Editing an antibody Fv against a LacI family regulator

The target, a LacI family regulatory protein from Rhodobacterales, possibly a single domain of it: MDEQRTDAETLKYQLKMAGFALSDVAESVGVSRSLVSKVIHRSRSSEPVQEFIAKQIGKSVGELFGTDKPKKENPDE

The starting Fv: VH: QVQLQQSGAELVRPGTSVKVSCKASGYTFTEYAMEWIKQRPGQGLEWIGVIVPAEGLTNYNEKFRVKATLTADKSSSTAYMQLSSLTSDDSAVYFCARNPRFYWGQGTLVTVSA VL: DIVMTQAAPSVPVTPGESVSISCRSSKSLLLSGGLNLLFWFLQRPGQSPQVLIYRASNRASGVPDRFSGSGSGTAFTLRISRVEAEDVGVYYCMQFYERPITFGSGTRLEIK

Predicted complex (target, then binder):
């Protein structure tokens, strides 16, 4: 395995199997849909978004998002 | 303005099936999941399950996994719930809700009468 | 399953006074960043539910500021100041922390 983290399309599919489109995650956590997409594609990090997603899928944050140290979340980005 | 318009009341006999509809308007139907909730008088609210209309993927409360079947028709922006093998315990008001925190349908009364 | 408990089945109130409605969960609903996945909604007689408070303390659009939510973790409160006749109905708490989604048994607000 080249990487231990779940790729973005697999992650989106797992969310949909748990009953969440990206907009549903955004509304549940209180963030923009754009931020949710960025977290899934690894261009941003957000602990509340990652924890919510991991909870609904039934896996750890590490399993889904890897062990890379995430960059600090910035709501203005 | 988001609206969820549910089909009308149903009076049905035990052992039959019923199909409740929920037509969505005012938003892109395939961008949000649709929840279904049961309300019996004096017995509160129970979550039945959810459908993601874009793929038709579902997730059910274990209590309703045999009882309920959720489907969606993207071309008509309509979600459906079918209840099978009806008993008096299935008599309730059933709601569809887009993210149950914000937008609820008006409810559909299902009465199962011998 | 997370059990949601509303200990009071009803609360009598005199119009113009304030009331608090309690909700407890069998498990913490708290995620990082102070995020509590607890929601309050009102069902008026003969009507569908109306969301009042999302994520424990955020008023939904169009909800008067006399409604407020507080609490964290396992204990939550909905406060209604200056109660009006239109506030009559059943108040429910709901958790969206994990599946299955579960609801409190409801607290009926009654004019005495």
């Amino acid at each position: 395995m080249d990487e231990q983290r779940t790729d973005a399309e697999t992650l989106k599919y797992q969310l949909k199997m748990a009953g969440f489109a990206l907009s549903d995650v955004a509304e549940s956590v209180g963030v923009s849909r754009s931020l949710v997409s960025k977290v899934i594609h690894r261009s941003r990090s957000s602990e509340p978004v990652q924890e919510f997603i991991a909870k609904q899928i039934g896996k750890s944050v590490g399993e889904l998002f890897g062990t890379d140290k995430p960059k600090k979340e910035n709501p203005d980005e | 303005q988001v609206q969820l318009q549910q089909s009308g009341a149903e009076l049905v006999r035990p052992g039959t099936s019923v199909k409740v509809s929920c037509k969505a308007s005012g938003y892109t139907f395939t961008e949000y999941a649709m929840e279904w909730i049961k309300q019996r008088p004096g017995q509160g609210l129970e979550w039945i399950g959810v459908i993601v209309p874009a793929e038709g993927l579902t997730n059910y409360n274990e209590k309703f996994r045999v009882k309920a079947t959720l489907t969606a028709d993207k071309s008509s922006s309509t979600a459906y719930m079918q209840l099978s093998s009806l008993t008096s315990d299935d008599s309730a008001v059933y709601f569809c809700a887009r993210n149950p925190r914000f937008y609820w349908g008006q409810g559909t009364l299902v009465t199962v009468s011998a | 399953d997370i059990v949601m408990t509303q200990a009071a089945p009803s609360v009598p109130v005199t119009p113009g006074e304030s009331v608090s409605i309690s909700c407890r969960s069998s498990k913490s609903l708290l995620l990082s960043g102070g995020l509590n996945l607890l929601f309050w909604f009102l069902q008026r007689p003969g009507q569908s539910p109306q969301v009042l408070i999302y994520r424990a303390s955020n008023r939904a659009s169009g909800v008067p500021d006399r409604f407020s939510g507080s609490g964290s973790g396992t204990a939550f409160t909905l406060r209604i100041s200056r109660v009006e006749a239109e506030d009559v109905g059943v108040y429910y708490c709901m958790q969206f922390y994990e599946r299955p989604i579960t609801f409190g048994s409801g607290t009926r607000l009654e004019i005495k």

The site on the target ran from a helical stretch bearing Tyr13, Lys16, Met17 and Ala18, through a loop at Gly19 and Phe20, into a helix presenting Ser23, Asp24, Glu27, Ser28 and Val29. Another helical stretch supplied Glu47, Pro48, Glu51, Phe52, Lys55 and Gln56. Antibody residues are labelled VH or VL and numbered sequentially along each chain; unlabelled residues are the target's.

All structures and binding effects described here were computed, and none was measured. Each step edited the incumbent, the best design up to that point, and was compared with it.

Step one made VH Leu57Val in CDR-H2, and predicted affinity decreased relative to the starting design. The leucine had packed against the target's Tyr13, Lys16 and Met17. A shorter side chain might struggle to reach them, but the variant could not be placed on the target with confidence, so that remained a guess. The leucine stayed.

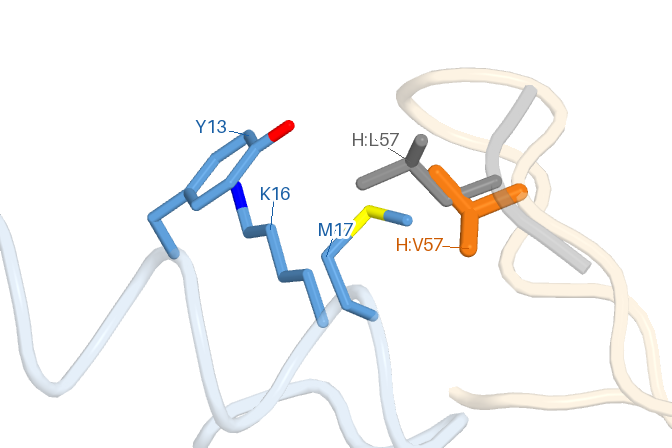
VH Leu57Val beside Tyr13, Lys16 and Met17, with the old side chain in gray, the new one in orange and target residues in blue. Here and below, any dashes link polar atoms that lie close in one sampled model; the discussion ignores those that don't recur across predictions.

Step two was VH Tyr32Arg in CDR-H1, and the modelled interaction gained strength. Tyrosine had rested against Ser23 and Glu27. Arginine kept the Ser23 contact and formed a salt bridge with Glu27, suggesting that a positive charge suited this acidic helix better than a neutral ring. This variant became the incumbent.

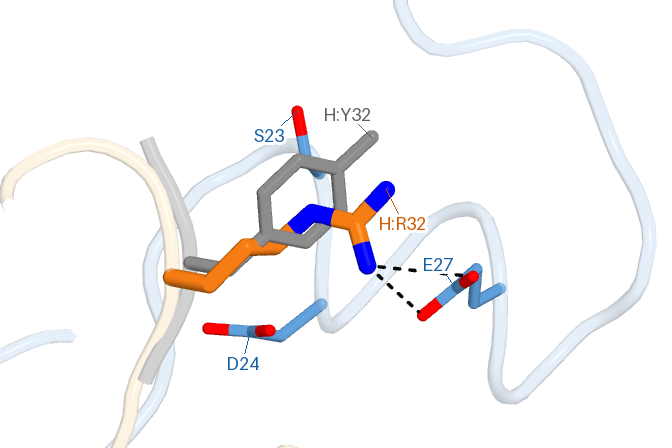
VH Tyr32Arg with the target's Ser23, Asp24 and Glu27.

With VL Leu35Trp in CDR-L1, predicted binding came out much weaker. Tryptophan kept the leucine's contacts with Val29 and Pro48 and also reached the target's Val31. However, VL Leu31 came off Phe52, and VL Arg55 lost its hydrogen bond to the Glu27 backbone. The large ring probably disturbed its neighbors, and it was dropped.

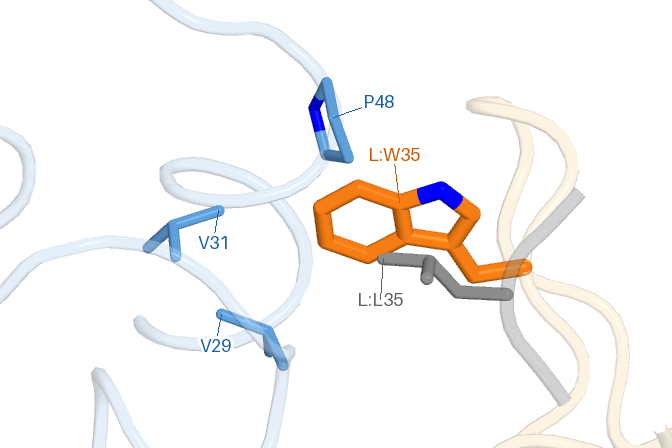
VL Leu35Trp with the target's Val29, Val31 and Pro48.

Next to the incumbent, VH Asn99Ser + VL Leu35Ile was predicted to bind better. In CDR-H3, the asparagine had only grazed Asp24 and Glu27, and serine just brushed Asp24. Isoleucine packed on Val29 and Pro48 as leucine had. Elsewhere, VH Glu31 and VH Arg32 gained hydrogen bonds to Ser23 and VH Val52 reached Phe20, while VH Arg98 lost its salt bridge with Glu27. Neither edit could be credited alone, and both were carried forward.

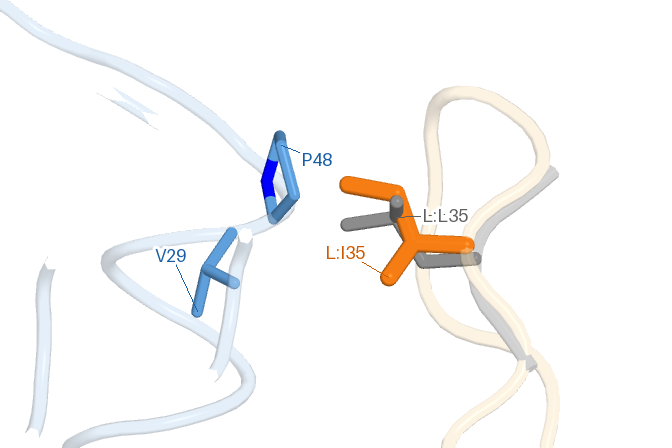
VL Leu35Ile with the target's Val29 and Pro48.

Step five made VH Phe102Leu in CDR-H3, and computed affinity increased. Neither side chain made steady contact with the target. VH Arg98 regained its Glu27 salt bridge and VL Phe96 picked up Phe52, although the new Ser23 hydrogen bonds disappeared, as did a salt bridge from VH Arg32 to Asp24. The benefit was presumably indirect, perhaps through how the loop settled. The edit joined the incumbent.

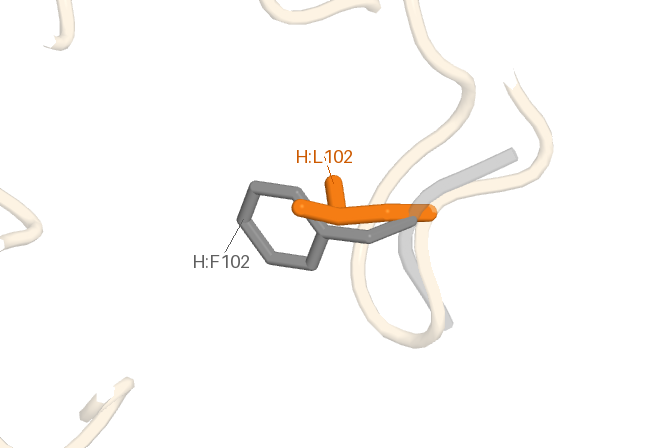
VH Phe102Leu, with no target residue near enough to draw.

The interaction made by VH Leu57Phe + VL Arg55Leu lost strength in the prediction. Phenylalanine covered the same Tyr13, Lys16 and Met17 as leucine. In CDR-L2, the arginine had hydrogen-bonded to the Glu27 backbone and packed on Val29 and Gly30, whereas its replacement only skimmed Ser28, Val29 and Gly30. The pair was set aside.

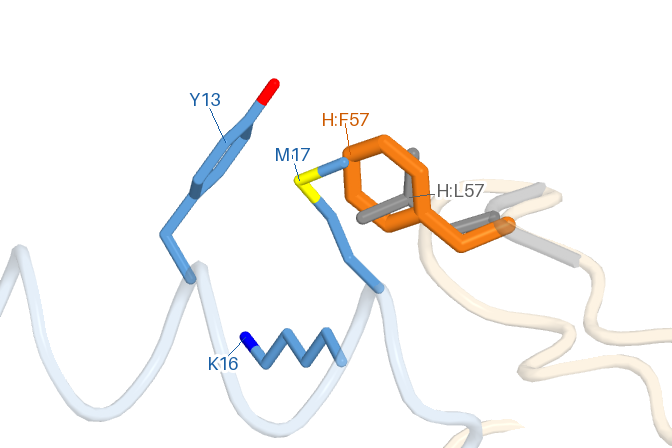
VH Leu57Phe with the target's Tyr13, Lys16 and Met17.

With VL Arg55Leu alone, modelled binding came out weaker than for the incumbent. The backbone hydrogen bond again vanished, and VH Arg98 lost its salt bridge with Glu27. Leucine has neither arginine's reach nor a side-chain hydrogen-bond donor, which likely explained the loss. This edit could have accounted for the previous result, leaving the effect of VH Leu57Phe unresolved. The arginine stayed.

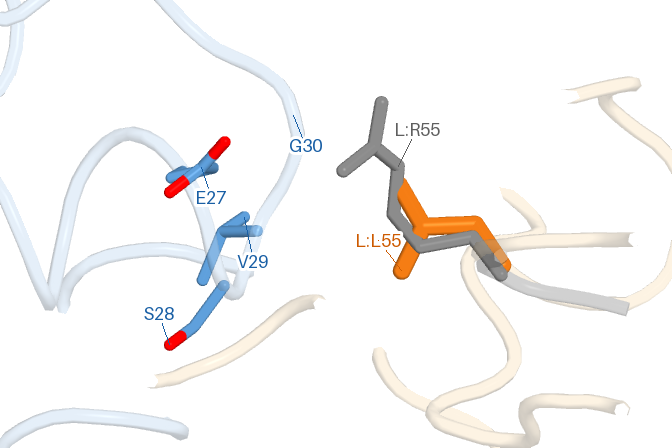
VL Arg55Leu with the target's Glu27, Ser28, Val29 and Gly30.

The VH Ala33Arg variant, edited in CDR-H1, was predicted to bind far worse. Alanine had hydrogen-bonded to Asp24 through its backbone. Arginine gave up that bond, instead bonding to the Gly19 backbone and packing on Gly19 and Phe20. Meanwhile, VH Val50 lost Gly19, VH Val52 lost Lys16, and VH Arg32 lost Ser23. There seemed to be too little room for a long side chain, even with an acidic residue nearby, and alanine was kept.

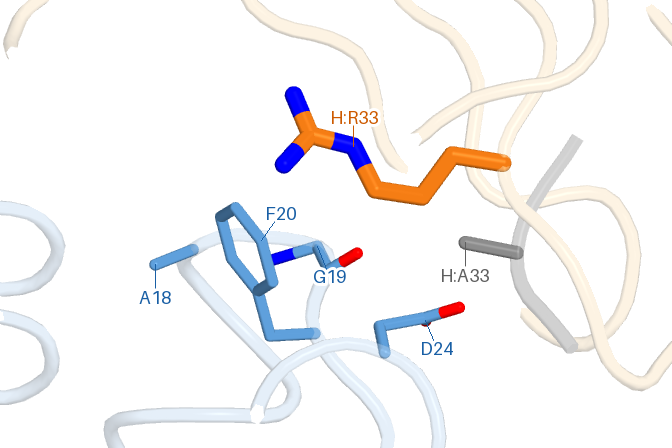
VH Ala33Arg with the target's Ala18, Gly19, Phe20 and Asp24.

Step nine combined VL Ile35Arg + VL Glu98Asp, and predicted affinity decreased. Arginine retained the packing on Val29 and Pro48 and added a hydrogen bond to the Val29 backbone. In CDR-L3, aspartate preserved the glutamate's salt bridge with Lys55. A charge on a nonpolar patch or a shorter acid might have been costly, but the contacts did not explain the decline. Neither edit was kept.

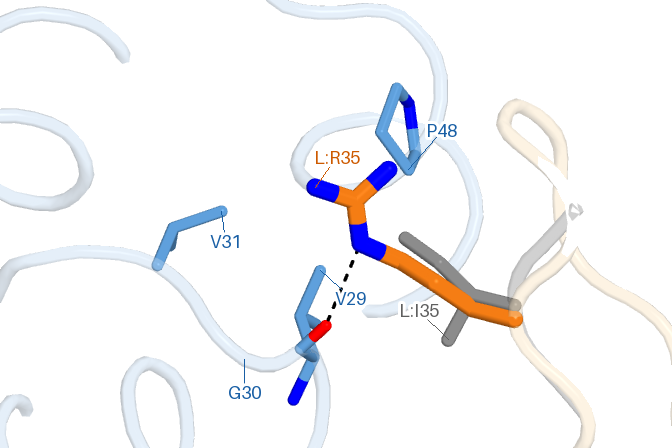
VL Ile35Arg with the target's Val29, Gly30, Val31 and Pro48.

The modelled interaction lost a great deal of strength with VL Leu31Pro in CDR-L1. Leucine had packed on Phe52, while proline made only glancing contact with Glu51. Farther away, VH Val52 left Phe20 and VH Asn59 left Ala18. Uncovering the Phe52 ring was a likely cause, and proline may also have reshaped the loop. The incumbent stood.

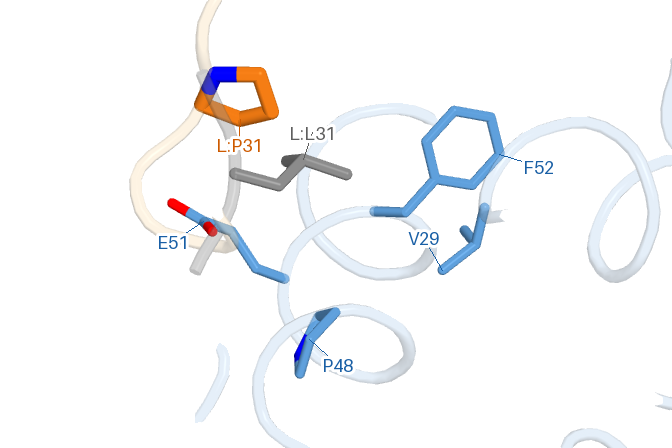
VL Leu31Pro with the target's Val29, Pro48, Glu51 and Phe52.

With VL Ser32Asp, at the next position along, computed binding came out weaker. Serine had touched Glu47 and hydrogen-bonded to Glu51 through both its backbone and its side chain. Aspartate kept the backbone bond, lost the side-chain bond, and brought a negative charge close to both glutamates. Repulsion was a plausible reason for the result, and serine was retained.

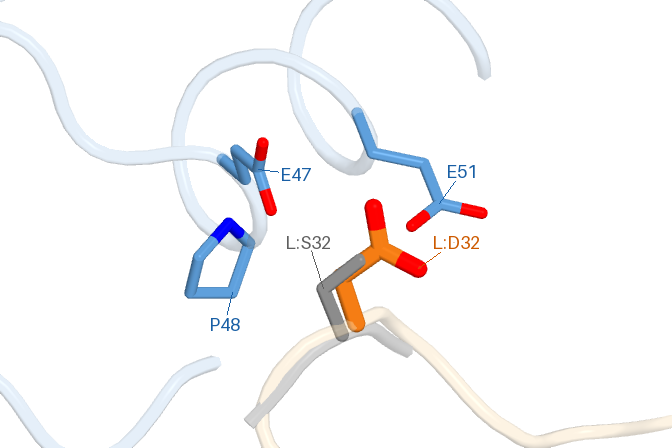
VL Ser32Asp with the target's Glu47, Pro48 and Glu51.

Next to the incumbent, VH Asn59Asp + VL Phe96Met was expected to bind far worse. In CDR-H2, aspartate still touched Ala18 but lost the hydrogen bond to its backbone, consistent with losing asparagine's amide donor. In CDR-L3, phenylalanine had packed against Phe20, Ser28 and Phe52, while methionine only brushed Phe52 and Gln56. Either loss could have mattered, and both edits were discarded.

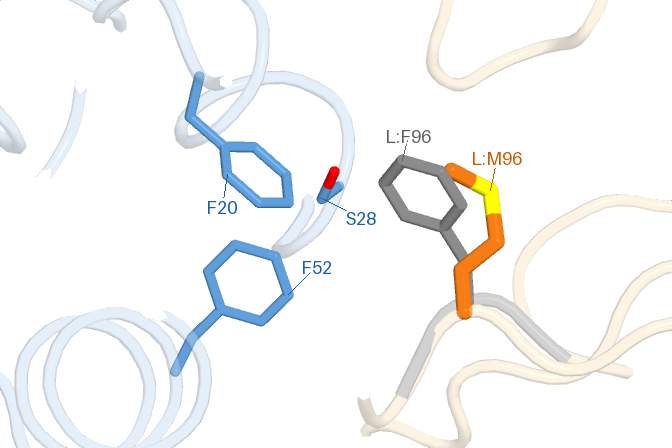
VL Phe96Met with the target's Phe20, Ser28 and Phe52.

Step thirteen paired VH Arg32Phe + VH Glu55Thr, and predicted affinity fell. Phenylalanine lay against Ser23, Asp24 and Glu27 but could not replace the salt bridge with Glu27. In CDR-H2, threonine still touched Lys16 but lacked the glutamate's salt bridge to it. Giving up charge pairing probably hurt, though the cost could not be divided between the edits. Neither was adopted.

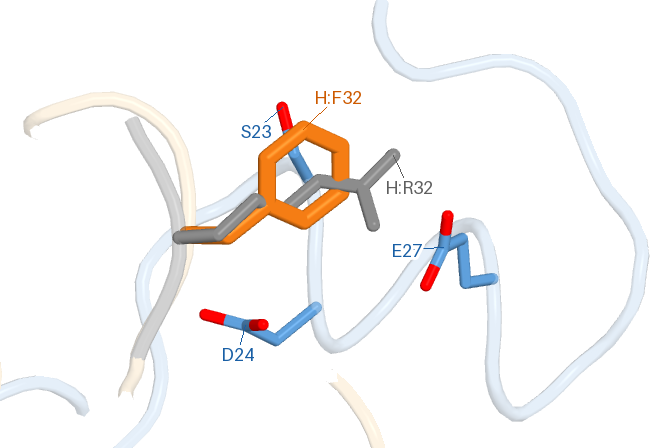
VH Arg32Phe with the target's Ser23, Asp24 and Glu27.

The interaction made by VL Leu31Ser + VL Phe96His was computed to be much weaker. Serine, like proline before it, abandoned Phe52 and scarcely met Glu51. Histidine held on to Phe20 but lost Ser28 and Phe52. Both edits put polar side chains where nonpolar ones had covered Phe52, which suggested again that this patch needed hydrophobic partners. The incumbent remained.

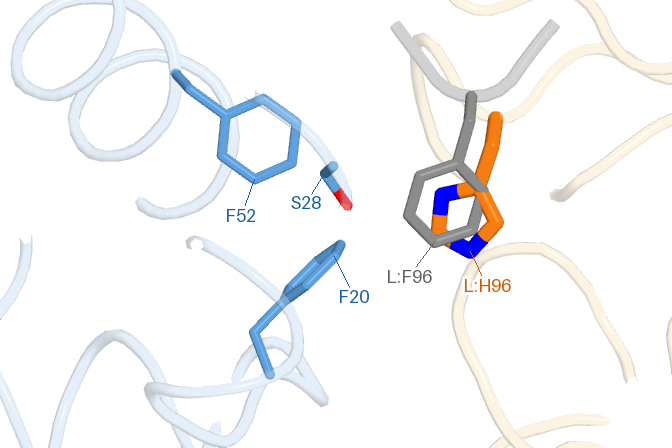
VL Phe96His with the target's Phe20, Ser28 and Phe52.

With VH Thr58Ser in CDR-H2, predicted binding came out about equal to the incumbent's. Both side chains only grazed Met17, and neighboring VH Asn59 switched its hydrogen bond from the backbone of Ala18 to that of Met17. Threonine's methyl group apparently mattered little here, and the edit was not carried forward.

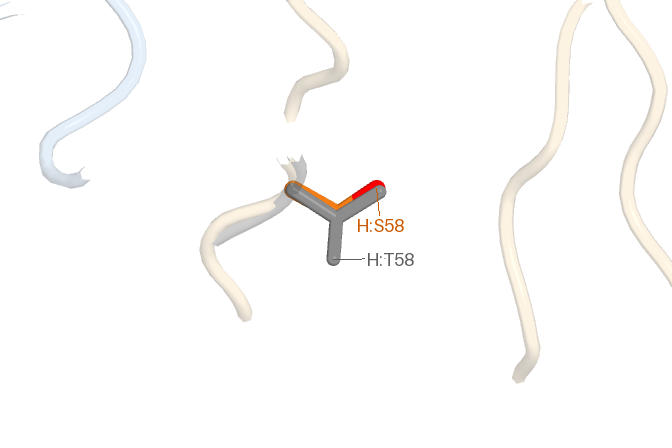
VH Thr58Ser, with no target residue near enough to draw.

The best design was therefore the one reached in step five, carrying VH Tyr32Arg + VH Asn99Ser + VH Phe102Leu + VL Leu35Ile. It was predicted to bind far better than the starting Fv, with a confidently modelled interface.

Its sequence: VH: QVQLQQSGAELVRPGTSVKVSCKASGYTFTERAMEWIKQRPGQGLEWIGVIVPAEGLTNYNEKFRVKATLTADKSSSTAYMQLSSLTSDDSAVYFCARSPRLYWGQGTLVTVSA VL: DIVMTQAAPSVPVTPGESVSISCRSSKSLLLSGGINLLFWFLQRPGQSPQVLIYRASNRASGVPDRFSGSGSGTAFTLRISRVEAEDVGVYYCMQFYERPITFGSGTRLEIK

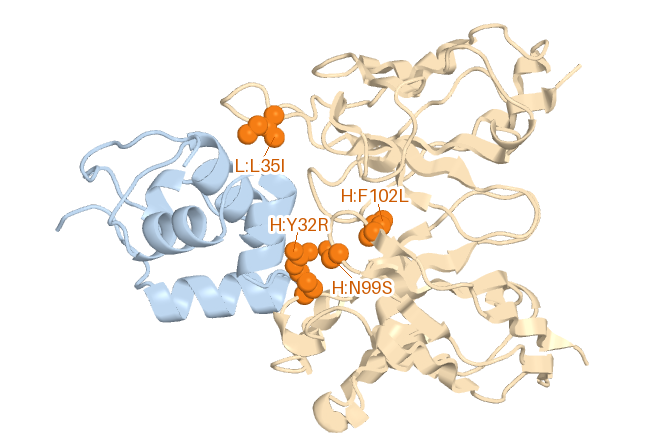
The whole final complex, with the target in pale blue, the Fv in pale orange and the side chains that differ from the start as orange spheres.

Overall, the predictions favored positive charge around the target's Glu27, supplied by arginines at VH 32, 98 and 101, with VL Arg55 bonding to its backbone. They also favored hydrophobic cover: VL Leu31 and VL Phe96 on Phe52, a medium aliphatic side chain at VL 35 over Val29 and Pro48, and VH Leu57 across Tyr13, Lys16 and Met17. Small residues suited VH 33 beside Asp24 and VL 32 beside Glu51, and leucine was preferred to phenylalanine at VH 102, away from direct contact. The best design also kept VH Glu55 paired with Lys16, VL Glu98 paired with Lys55, and VH Asn59 bonded to the target backbone, though these, like VL Phe96, were only changed alongside other edits.

The changes to avoid, by these predictions, were bulk at VH 33 or VL 35, negative charge facing Glu47 and Glu51, shortening VH Leu57, trading VL Arg55 for a nonpolar residue, and stripping the hydrophobic cover from Phe52.